Student: The target is an RNA polymerase sigma factor from Rhodospirillales.

Target sequence: MADDDDRLLSGIAAGDRTSFAQLRERHLNRIFSLALRVTGSRADAEDAAQEAFTRAWRKASTWRPGEAKFSTWLYRVTMNLCIDARRKPRADQLDPDLPVVDPAPGAESVLLAQEQDQRVRAAMAALPERQREAMALCYTLGLSNAEAAATMEISVKAYESLLVRAKRDIRARLEGSDQ

Starting minibinder: SSARERIYRLARRLEPFLRRVARERGEDEAARALRRRLLRRGFSDEFASQAAIVLAVEGLDELVRRAR

The two are predicted to dock like this:
């Protein structure tokens, strides 16, 4: 709930570390999933998530309740941190063997632990940066078009155009490989 | 890959649901709905995200046609 984030941020601004822990608990899994998908590296994703919450702690004193959703701001900060991380070489930057593993998912997910579609992954990685960001917000985070557009600081129409181009690019890459 | 084949089979199983969401709220929402459904069933974030991407890119008709 948006009111819950605003309440927690008010507590953080007053120096309440319990409020910060609660804010982190609410958003950590989604932030880490986003960062991992964008960077492809657990280490980079951990660094981005930690820095994103450091910035959230600093932001609390100037946060204006009732404005845009805090989650939108947090996703934007996270995306920017991930872009910076991808531009710096790291040993673990493209490690497909180390996905984030949450505690004990149901038995159904065991069937999927061993394999990813590498062609889909490669097609995503080959996209121009803005198209890749748009796809991650929509299909990795599940944001509505309005939320994703706000996160990227563009119009909904511009966001939709990015998605159309990204899907066309991915489709072409997958079809070329299937032949 | 076996991941892609599994995505096709799941899309066929969920076809009535996915078509209804696409009709009522659009194709991008159907892809997001597929993602949410798979996450609730305990599939990994990676698999659920790839399923949504494949649905959005290839379209439901194609996924169902390829399901074997």
């Amino acid at each position: 709930m948006a009111d819950d984030d605003d309440r927690l941020l008010s507590g953080i601004a007053a120096g309440d570390r319990t409020s910060f822990a609660q804010l982190r608990e609410r958003h950590l899994n989604r932030i880490f999933s986003l960062a991992l998908r964008v960077t492809g590296s657990r280490a980079d994703a951990e660094d981005a998530a930690q820095e994103a919450f450091t910035r959230a702690w600093r932001k609390a004193s100037t946060w204006r309740p009732g404005e845009a959703k805090f989650s939108t701001w947090l996703y934007r900060v996270t995306m920017n941190l991930c872009i910076d991380a991808r531009r710096k070489p790291r040993a673990d930057q493209l490690d497909p063997d180390l996905p984030v593993v949450d505690p004990a998912p149901g038995a159904e997910s065991v069937l999927l632990a061993q394999e990813q579609d590498q062609r889909v992954r490669a097609a995503m990685a080959a996209l121009p940066e803005r198209q890749r960001e748009a796809m991650a917000l929509c299909y990795t985070l599940g944001l509505s078009n309005a939320e994703a557009a706000a996160t990227m600081e563009i119009s909904v129409k511009a966001y939709e155009s990015l998605l159309v181009r990204a899907k066309r690019d991915i489709r072409a890459r997958l079809e070329g490989s299937d032949q | 890959s076996s991941a892609r084949e599994r995505i096709y089979r799941l899309a066929r199983r969920l076809e009535p649901f996915l078509r209804r969401v696409a009709r009522e709220r659009g194709e991008d929402e159907a892809a997001r709905a597929l993602r949410r459904r798979l996450l609730r069933r305990g599939f990994s974030d990676e698999f659920a995200s790839q399923a949504a991407i494949v649905l959005a890119v290839e379209g439901l008709d194609e996924l169902v046609r390829r399901a074997r």

The structures are models, and each change is assessed as helping, harming or sparing binding by computation rather than measurement.

What happens when the binder takes Ser1Pro, Arg35Lys, Arg41Trp and Phe47Ser?

Tutor: Predicted affinity falls sharply, and no reliable complex emerges. In the starting binder, Ser1 hydrogen-bonds to target Asp117, and Arg35 in helix 2 lies against target Thr140 and Leu141. Binder Arg41 and Phe47 make no lasting contact, though losing an aromatic ring could weaken the fold. The start remains the working design.

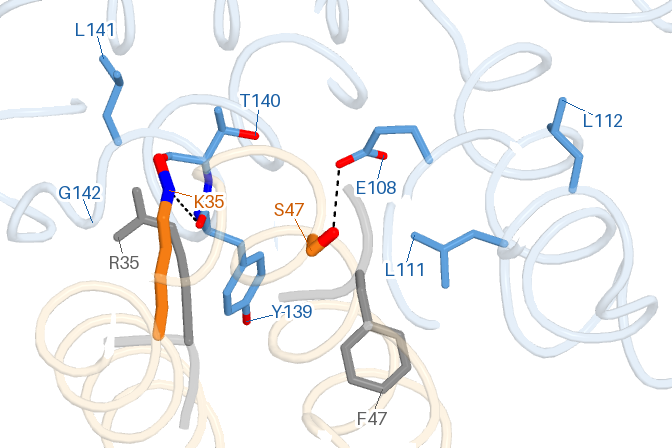
Arg35Lys and Phe47Ser with target Leu112, Thr140 and Leu141, showing old side chains in gray, new ones in orange and target residues in blue. The close-ups each come from a single predicted structure, whose polar contacts are dashed; only those that persist from model to model count as bonds in the text.

Student: What about Arg4Glu with Glu46Asp?

Tutor: The pair ranks worse. Reversing the charge at binder position 4, in helix 1, trades a salt bridge with target Asp117 for one with Arg119. In helix 3, Glu46 pairs with target Arg37 and Arg121, whereas the shorter aspartate reaches only Arg37. Either swap could be responsible.

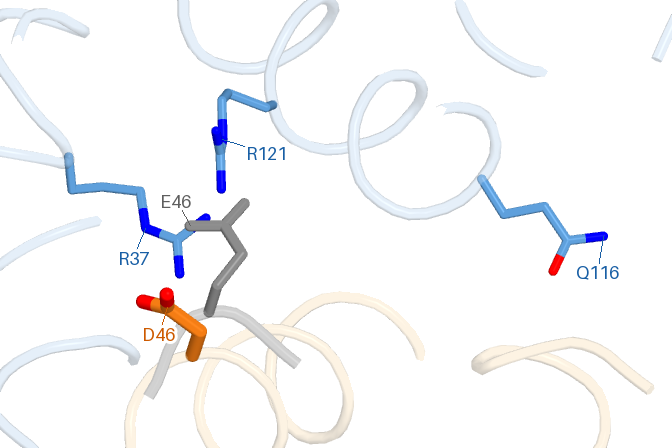
Glu46Asp with target Arg37, Gln116 and Arg121.

Student: And Arg6Thr with Arg41Lys?

Tutor: Predicted affinity is about unchanged. Neither position, in helices 1 and 2, steadily touches the target before or after, which probably explains the tolerance. The swaps are not kept.

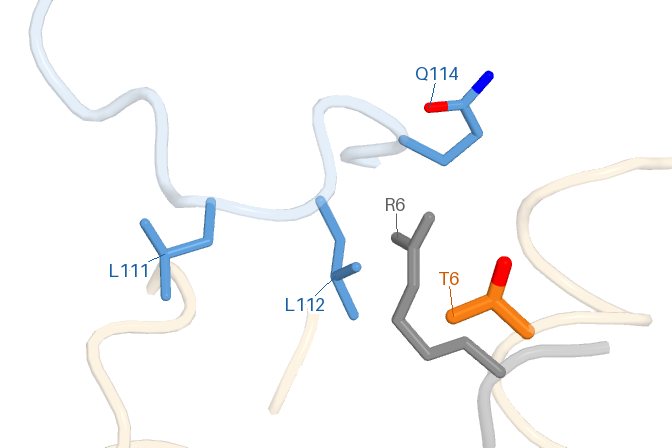
Arg6Thr with target Leu111, Leu112 and Gln114.

Student: How do Asp28Phe and Arg32Lys fare?

Tutor: They are computed to be strongly unfavorable. Both sit in helix 2. Asp28 hydrogen-bonds to target Tyr139 and pairs with Lys167; phenylalanine rests on Tyr139 and Leu163 but can make neither polar bond. Lysine keeps Arg32's bond to the target's Leu143 backbone while losing Cys138, Gly142 and Asn145. The added nonpolar contact seems poor compensation.

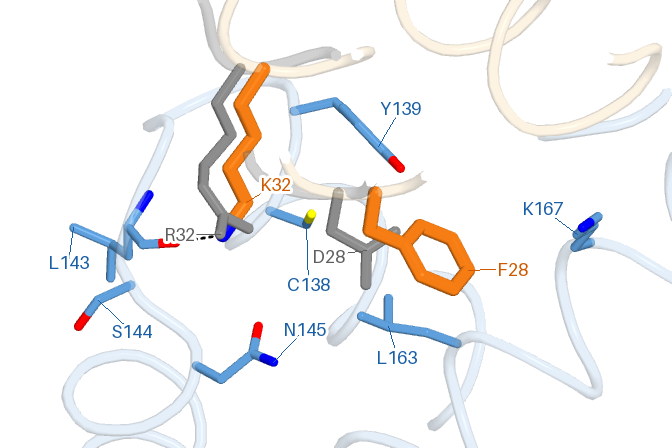
Arg32Lys and Asp28Phe with target Tyr139, Leu143, Asn145 and Lys167.

Student: Suppose the step is Leu14Phe and Asp45Ser.

Tutor: It ranks about level, so the working design stays. Position 14 in helix 1 has no stable target contact with either residue. Serine at 45, in helix 3, gives up the aspartate's hydrogen bond to target Ser33, suggesting that bond contributes little.

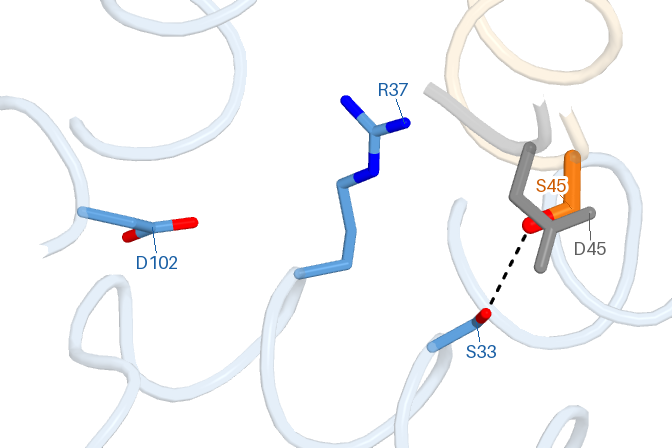
Asp45Ser with target Ser33 and Arg37.

Student: What do Gln50Leu and Leu55His do?

Tutor: They leave predicted affinity much as it is, and are not adopted. Gln50 in helix 3 bonds to the target's Asp117 backbone and leans on Asp117 and Val120. Leucine loses the bond but extends the packing to Gln116, perhaps an even trade. Binder position 55 stays out of steady contact.

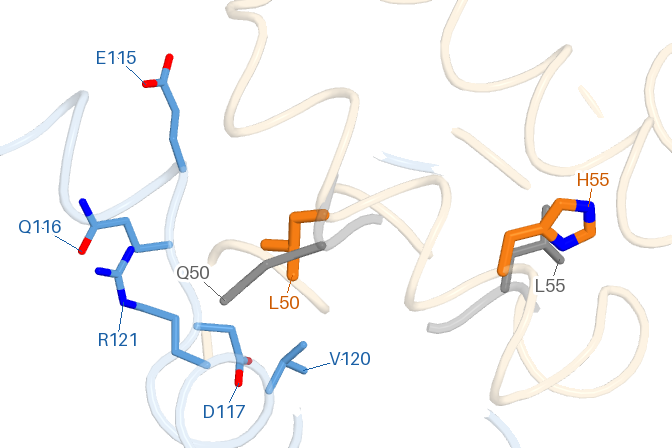
Gln50Leu and Leu55His with target Gln116, Asp117 and Val120.

Student: And Arg6Ala with Gln50Arg?

Tutor: That variant is far inferior by the score, with no trustworthy placement on the target. Since position 6 tolerated threonine, suspicion falls on Arg50, which would bring a long, positive side chain near target Arg121. That is only an inference.

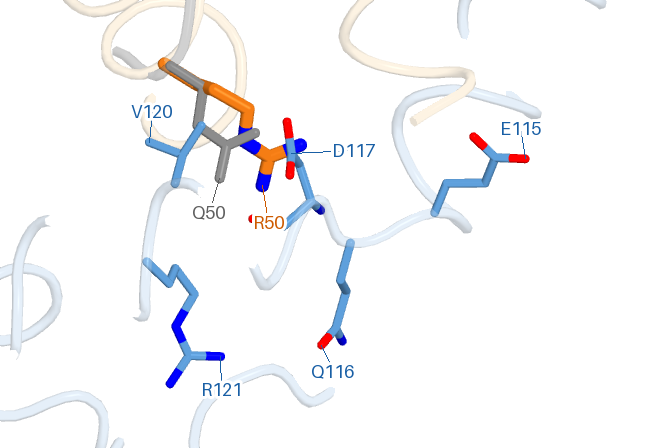
Gln50Arg with target Asp117, Val120 and Arg121.

Student: What comes of Ser1Ala, Arg32Tyr, Ser49Tyr and Ala56Asn?

Tutor: Predicted affinity falls. Binder Ala1 loses the bond to target Asp117, and Tyr32 replaces the bonds to Leu143 and Asn145 with packing. In helix 3, Tyr49 exchanges serine's bond to the target's Tyr139 backbone for contact with Arg37, Met124 and Tyr139. Asn56 adds bonds to target Tyr139 and Lys167. New contacts evidently do not guarantee a gain.

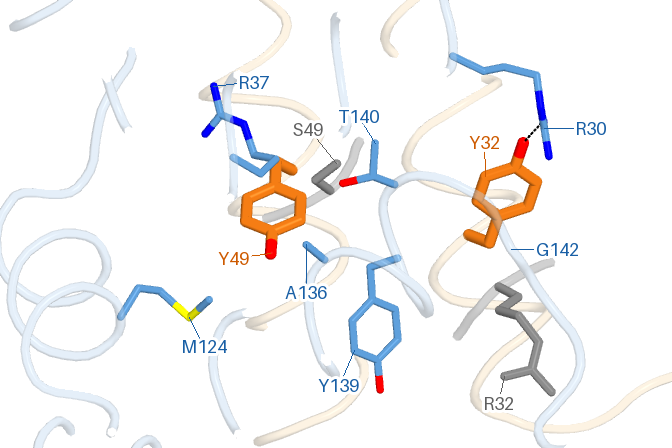
Arg32Tyr and Ser49Tyr with target Arg37, Met124, Tyr139 and Gly142.

Student: How about Asp28Gln, Arg32Asn, Arg35Trp and Ile53Leu?

Tutor: The set ranks much worse. Neutral Gln28 loses target Lys167 and Tyr139, turning to Cys138 and Asn145, while the short Asn32 only grazes the surface. Trp35 lies on target Arg30 and Leu141 without arginine's bond to the Thr140 backbone. In helix 3, Ile53 nestles against target Met124, Met135 and Tyr139; leucine trades Tyr139 for Ile170. A looser grip around Tyr139 is a plausible cause.

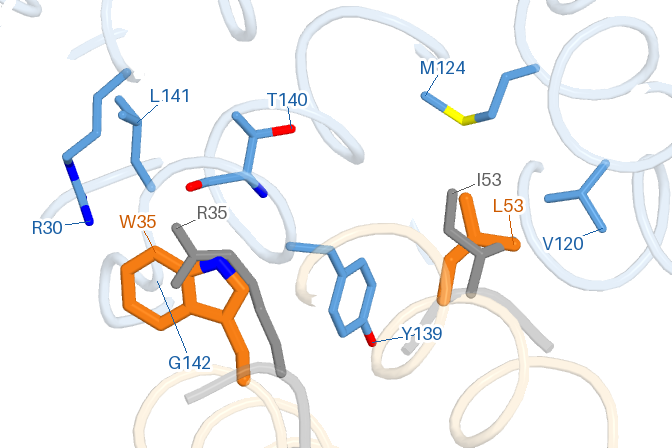
Ile53Leu and Arg35Trp with target Arg30, Met124, Tyr139 and Leu141.

Student: What of Arg32Tyr, Asp45His, Glu46Tyr and Ile53Trp?

Tutor: Predicted affinity falls steeply, and the binding arrangement is uncertain. The swaps remove two acids from a helix that faces target arginines, and tryptophan may be too large for Ile53's hydrophobic site. Their separate effects cannot be untangled.

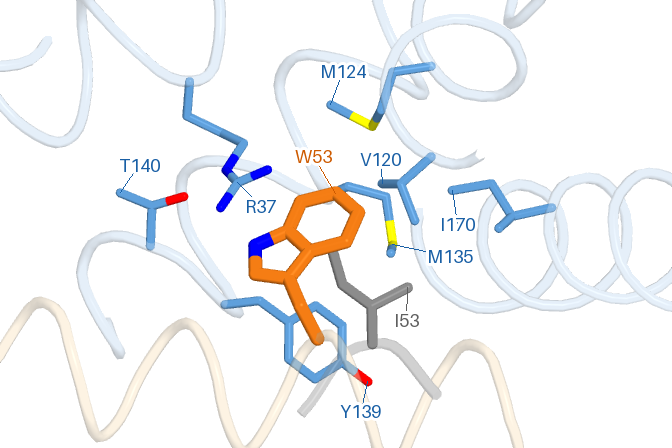
Ile53Trp with target Met124, Met135, Tyr139 and Ile170.

Student: And Ser2Asp, Asp28Glu, Arg35Ile and Glu46Trp?

Tutor: Together they are computed to be unfavorable. Binder position 2 still has no steady partner, and Glu28 preserves the bonds to target Tyr139 and Lys167. Ile35 touches target Tyr139 but drops the Thr140 backbone bond. Trp46 covers target Leu36, Arg37 and Gln116 at the price of its salt bridges. Positions 35 and 46 look the likelier causes.

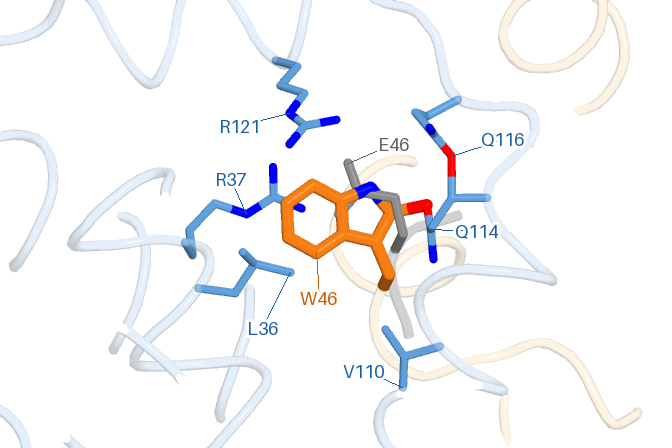
Glu46Trp with target Leu36, Arg37, Gln116 and Arg121.

Student: Where do Arg4Lys, Arg32Leu, Ser49Asn and Ala56Leu lead?

Tutor: To a far worse rank, with no dependable model of the complex. Binder Ser49 and Ala56 both sit against target Tyr139, so larger residues might crowd it. The contacts of Arg4 and Arg32 are also at stake, and no single swap can be blamed.

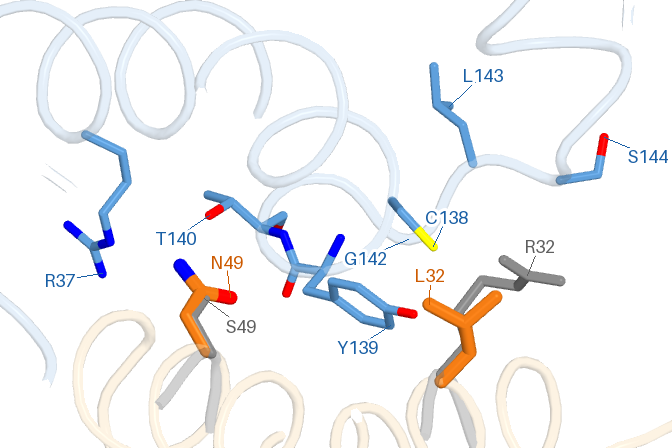
Arg32Leu and Ser49Asn, overlaid on the earlier design's pose, with target Arg37, Cys138 and Tyr139.

Student: What about Ser1Asn and Asp28Leu?

Tutor: The result is inferior by the score. Binder Asn1 does not hold target Asp117. Leu28 touches target Tyr139 but forfeits the hydrogen bond and the Lys167 salt bridge, and nearby binder Ala31 and Arg32 lose packing. This again suggests that position 28 suits an acid.

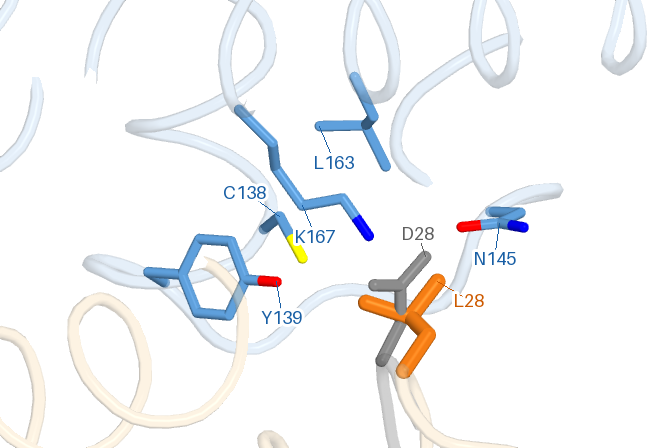
Asp28Leu with target Tyr139, Leu163 and Lys167.

Student: If Asp45Ser and Gln50Leu are combined?

Tutor: Predicted affinity holds roughly steady. As before, Ser45 lets go of target Ser33, and Leu50 lies along target Gln116, Asp117 and Val120. Both seem tolerated, but the working design is still the start.

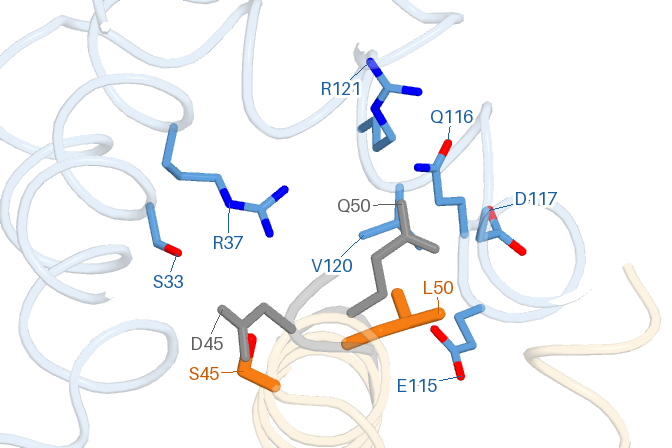
Gln50Leu and Asp45Ser with target Ser33, Gln116, Asp117 and Val120.

Student: How do Arg32Leu, Arg35His, Ala52Trp and Arg66Tyr turn out?

Tutor: They are computed to be highly unfavorable, leaving no credible bound structure. Ala52 in helix 3 sits against target Tyr139, where tryptophan may not fit. Tyrosine also cannot keep the salt bridge from Arg66, in helix 4, to target Asp178. The share owed to the two helix 2 swaps is unknown.

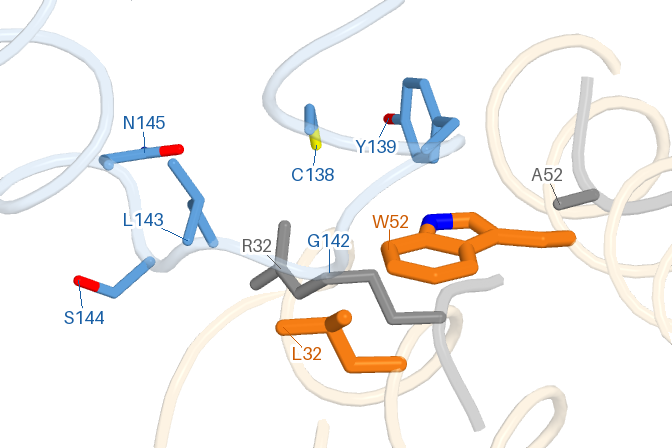
Arg32Leu and Ala52Trp with target Cys138, Tyr139 and Gly142.

Student: And Gln50Ala with Ile53Val?

Tutor: Predicted affinity falls a long way. Ala50 retains only target Val120, and binder Ser1 and Arg4 also lose target Asp117. Val53 gains target Val120 and Ile170 but no longer reaches Met124. Trimming both side chains may leave this patch underfilled.

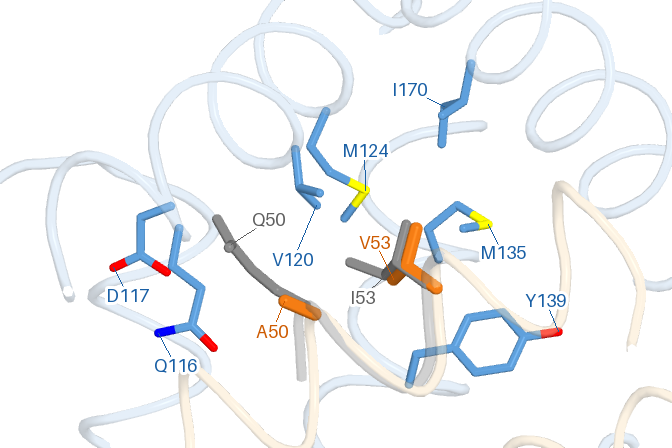
Ile53Val and Gln50Ala with target Asp117, Val120, Met124 and Ile170.

Student: What happens with Phe43Pro and Gln50Asn?

Tutor: Predicted affinity rises, and this becomes the working design. In the loop before helix 3, Pro43 meets target Leu112, where phenylalanine had no steady contact. Asn50 stays on target Val120 and hydrogen-bonds to Arg37 and Gln116 instead of Asp117. Binder Ser44 and Arg35 gain bonds, though Glu46 loses target Arg37 and Ser1 loses Asp117. Proline may stiffen the loop while asparagine suits its polar surroundings, but neither is tested alone.

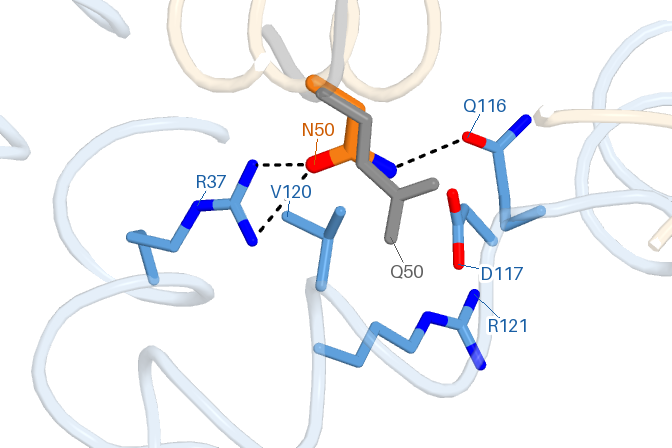
Gln50Asn with target Arg37, Gln116, Asp117 and Val120.

Student: And adding Ala3Glu, Asp28Glu, Arg32Leu and Asp45Leu to that?

Tutor: The variant is superior by the score, so all four are carried forward. Glu28 keeps its bonds to target Tyr139 and Lys167 and now also packs against the tyrosine. Leu32 trades arginine's bonds to target Leu143 and Asn145 for contact with Cys138 and Tyr139. Leu45 rests on target Ser33 and Thr140 in place of a hydrogen bond. Glu3 only brushes the target, and binder Arg4 and Arg6 lose salt bridges to target Asp117 and Glu115. Fuller packing around Tyr139 and Thr140 may explain the gain. Arg32Leu also appeared in two poorly ranked sets, so its company seems to matter.

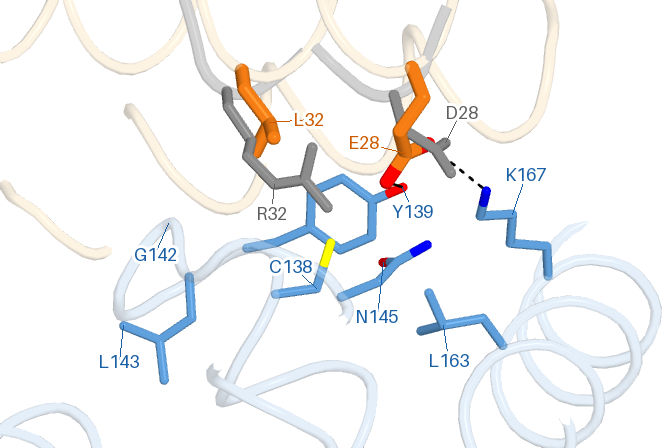
Arg32Leu and Asp28Glu with target Cys138, Tyr139, Leu143 and Lys167.

Student: Which design is best overall?

Tutor: This one, which ranks far better than the start and has a confidently predicted interface: SSERERIYRLARRLEPFLRRVARERGEEEAALALRRRLLRRGPSLEFASNAAIVLAVEGLDELVRRAR

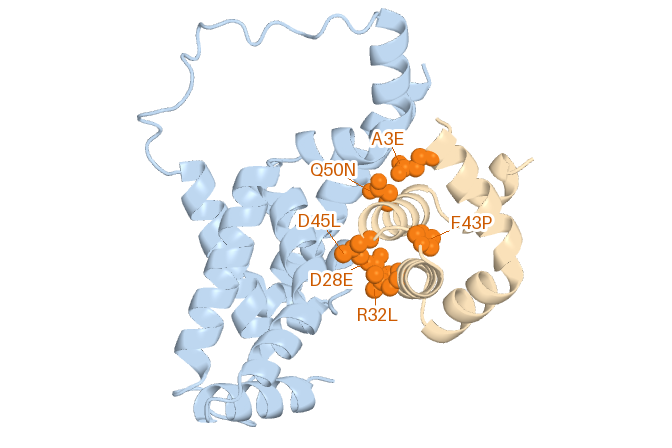
The final complex, with the target pale blue, the binder pale orange and side chains that differ from the start as orange spheres.

Student: So what does this target want from a binder?

Tutor: The predictions favor enclosing target Tyr139, with small alanines at binder positions 52 and 56, a serine at 49 that bonds to its backbone, and, in the best combination, leucine at 32. Binder Ile53 and Val57 supply hydrophobic packing on the patch that includes target Val120, Met124, Met135 and Ile170.

Around this core, they favor an acid at binder position 28 for target Lys167 and Tyr139, glutamate at 46 for target Arg121, and arginine at 35 for the backbone from Tyr139 to Leu141. The best design also has Pro43, Leu45 and Asn50, the last bonding to target Arg37, while its Arg4 and Arg66 pair with target Asp178.

They disfavor variants that remove the charge at 28 or 46, put bulky residues at 49, 52, 53 or 56, or shrink 50 and 53 together. Every step changes several residues, so these preferences are inferred from combinations.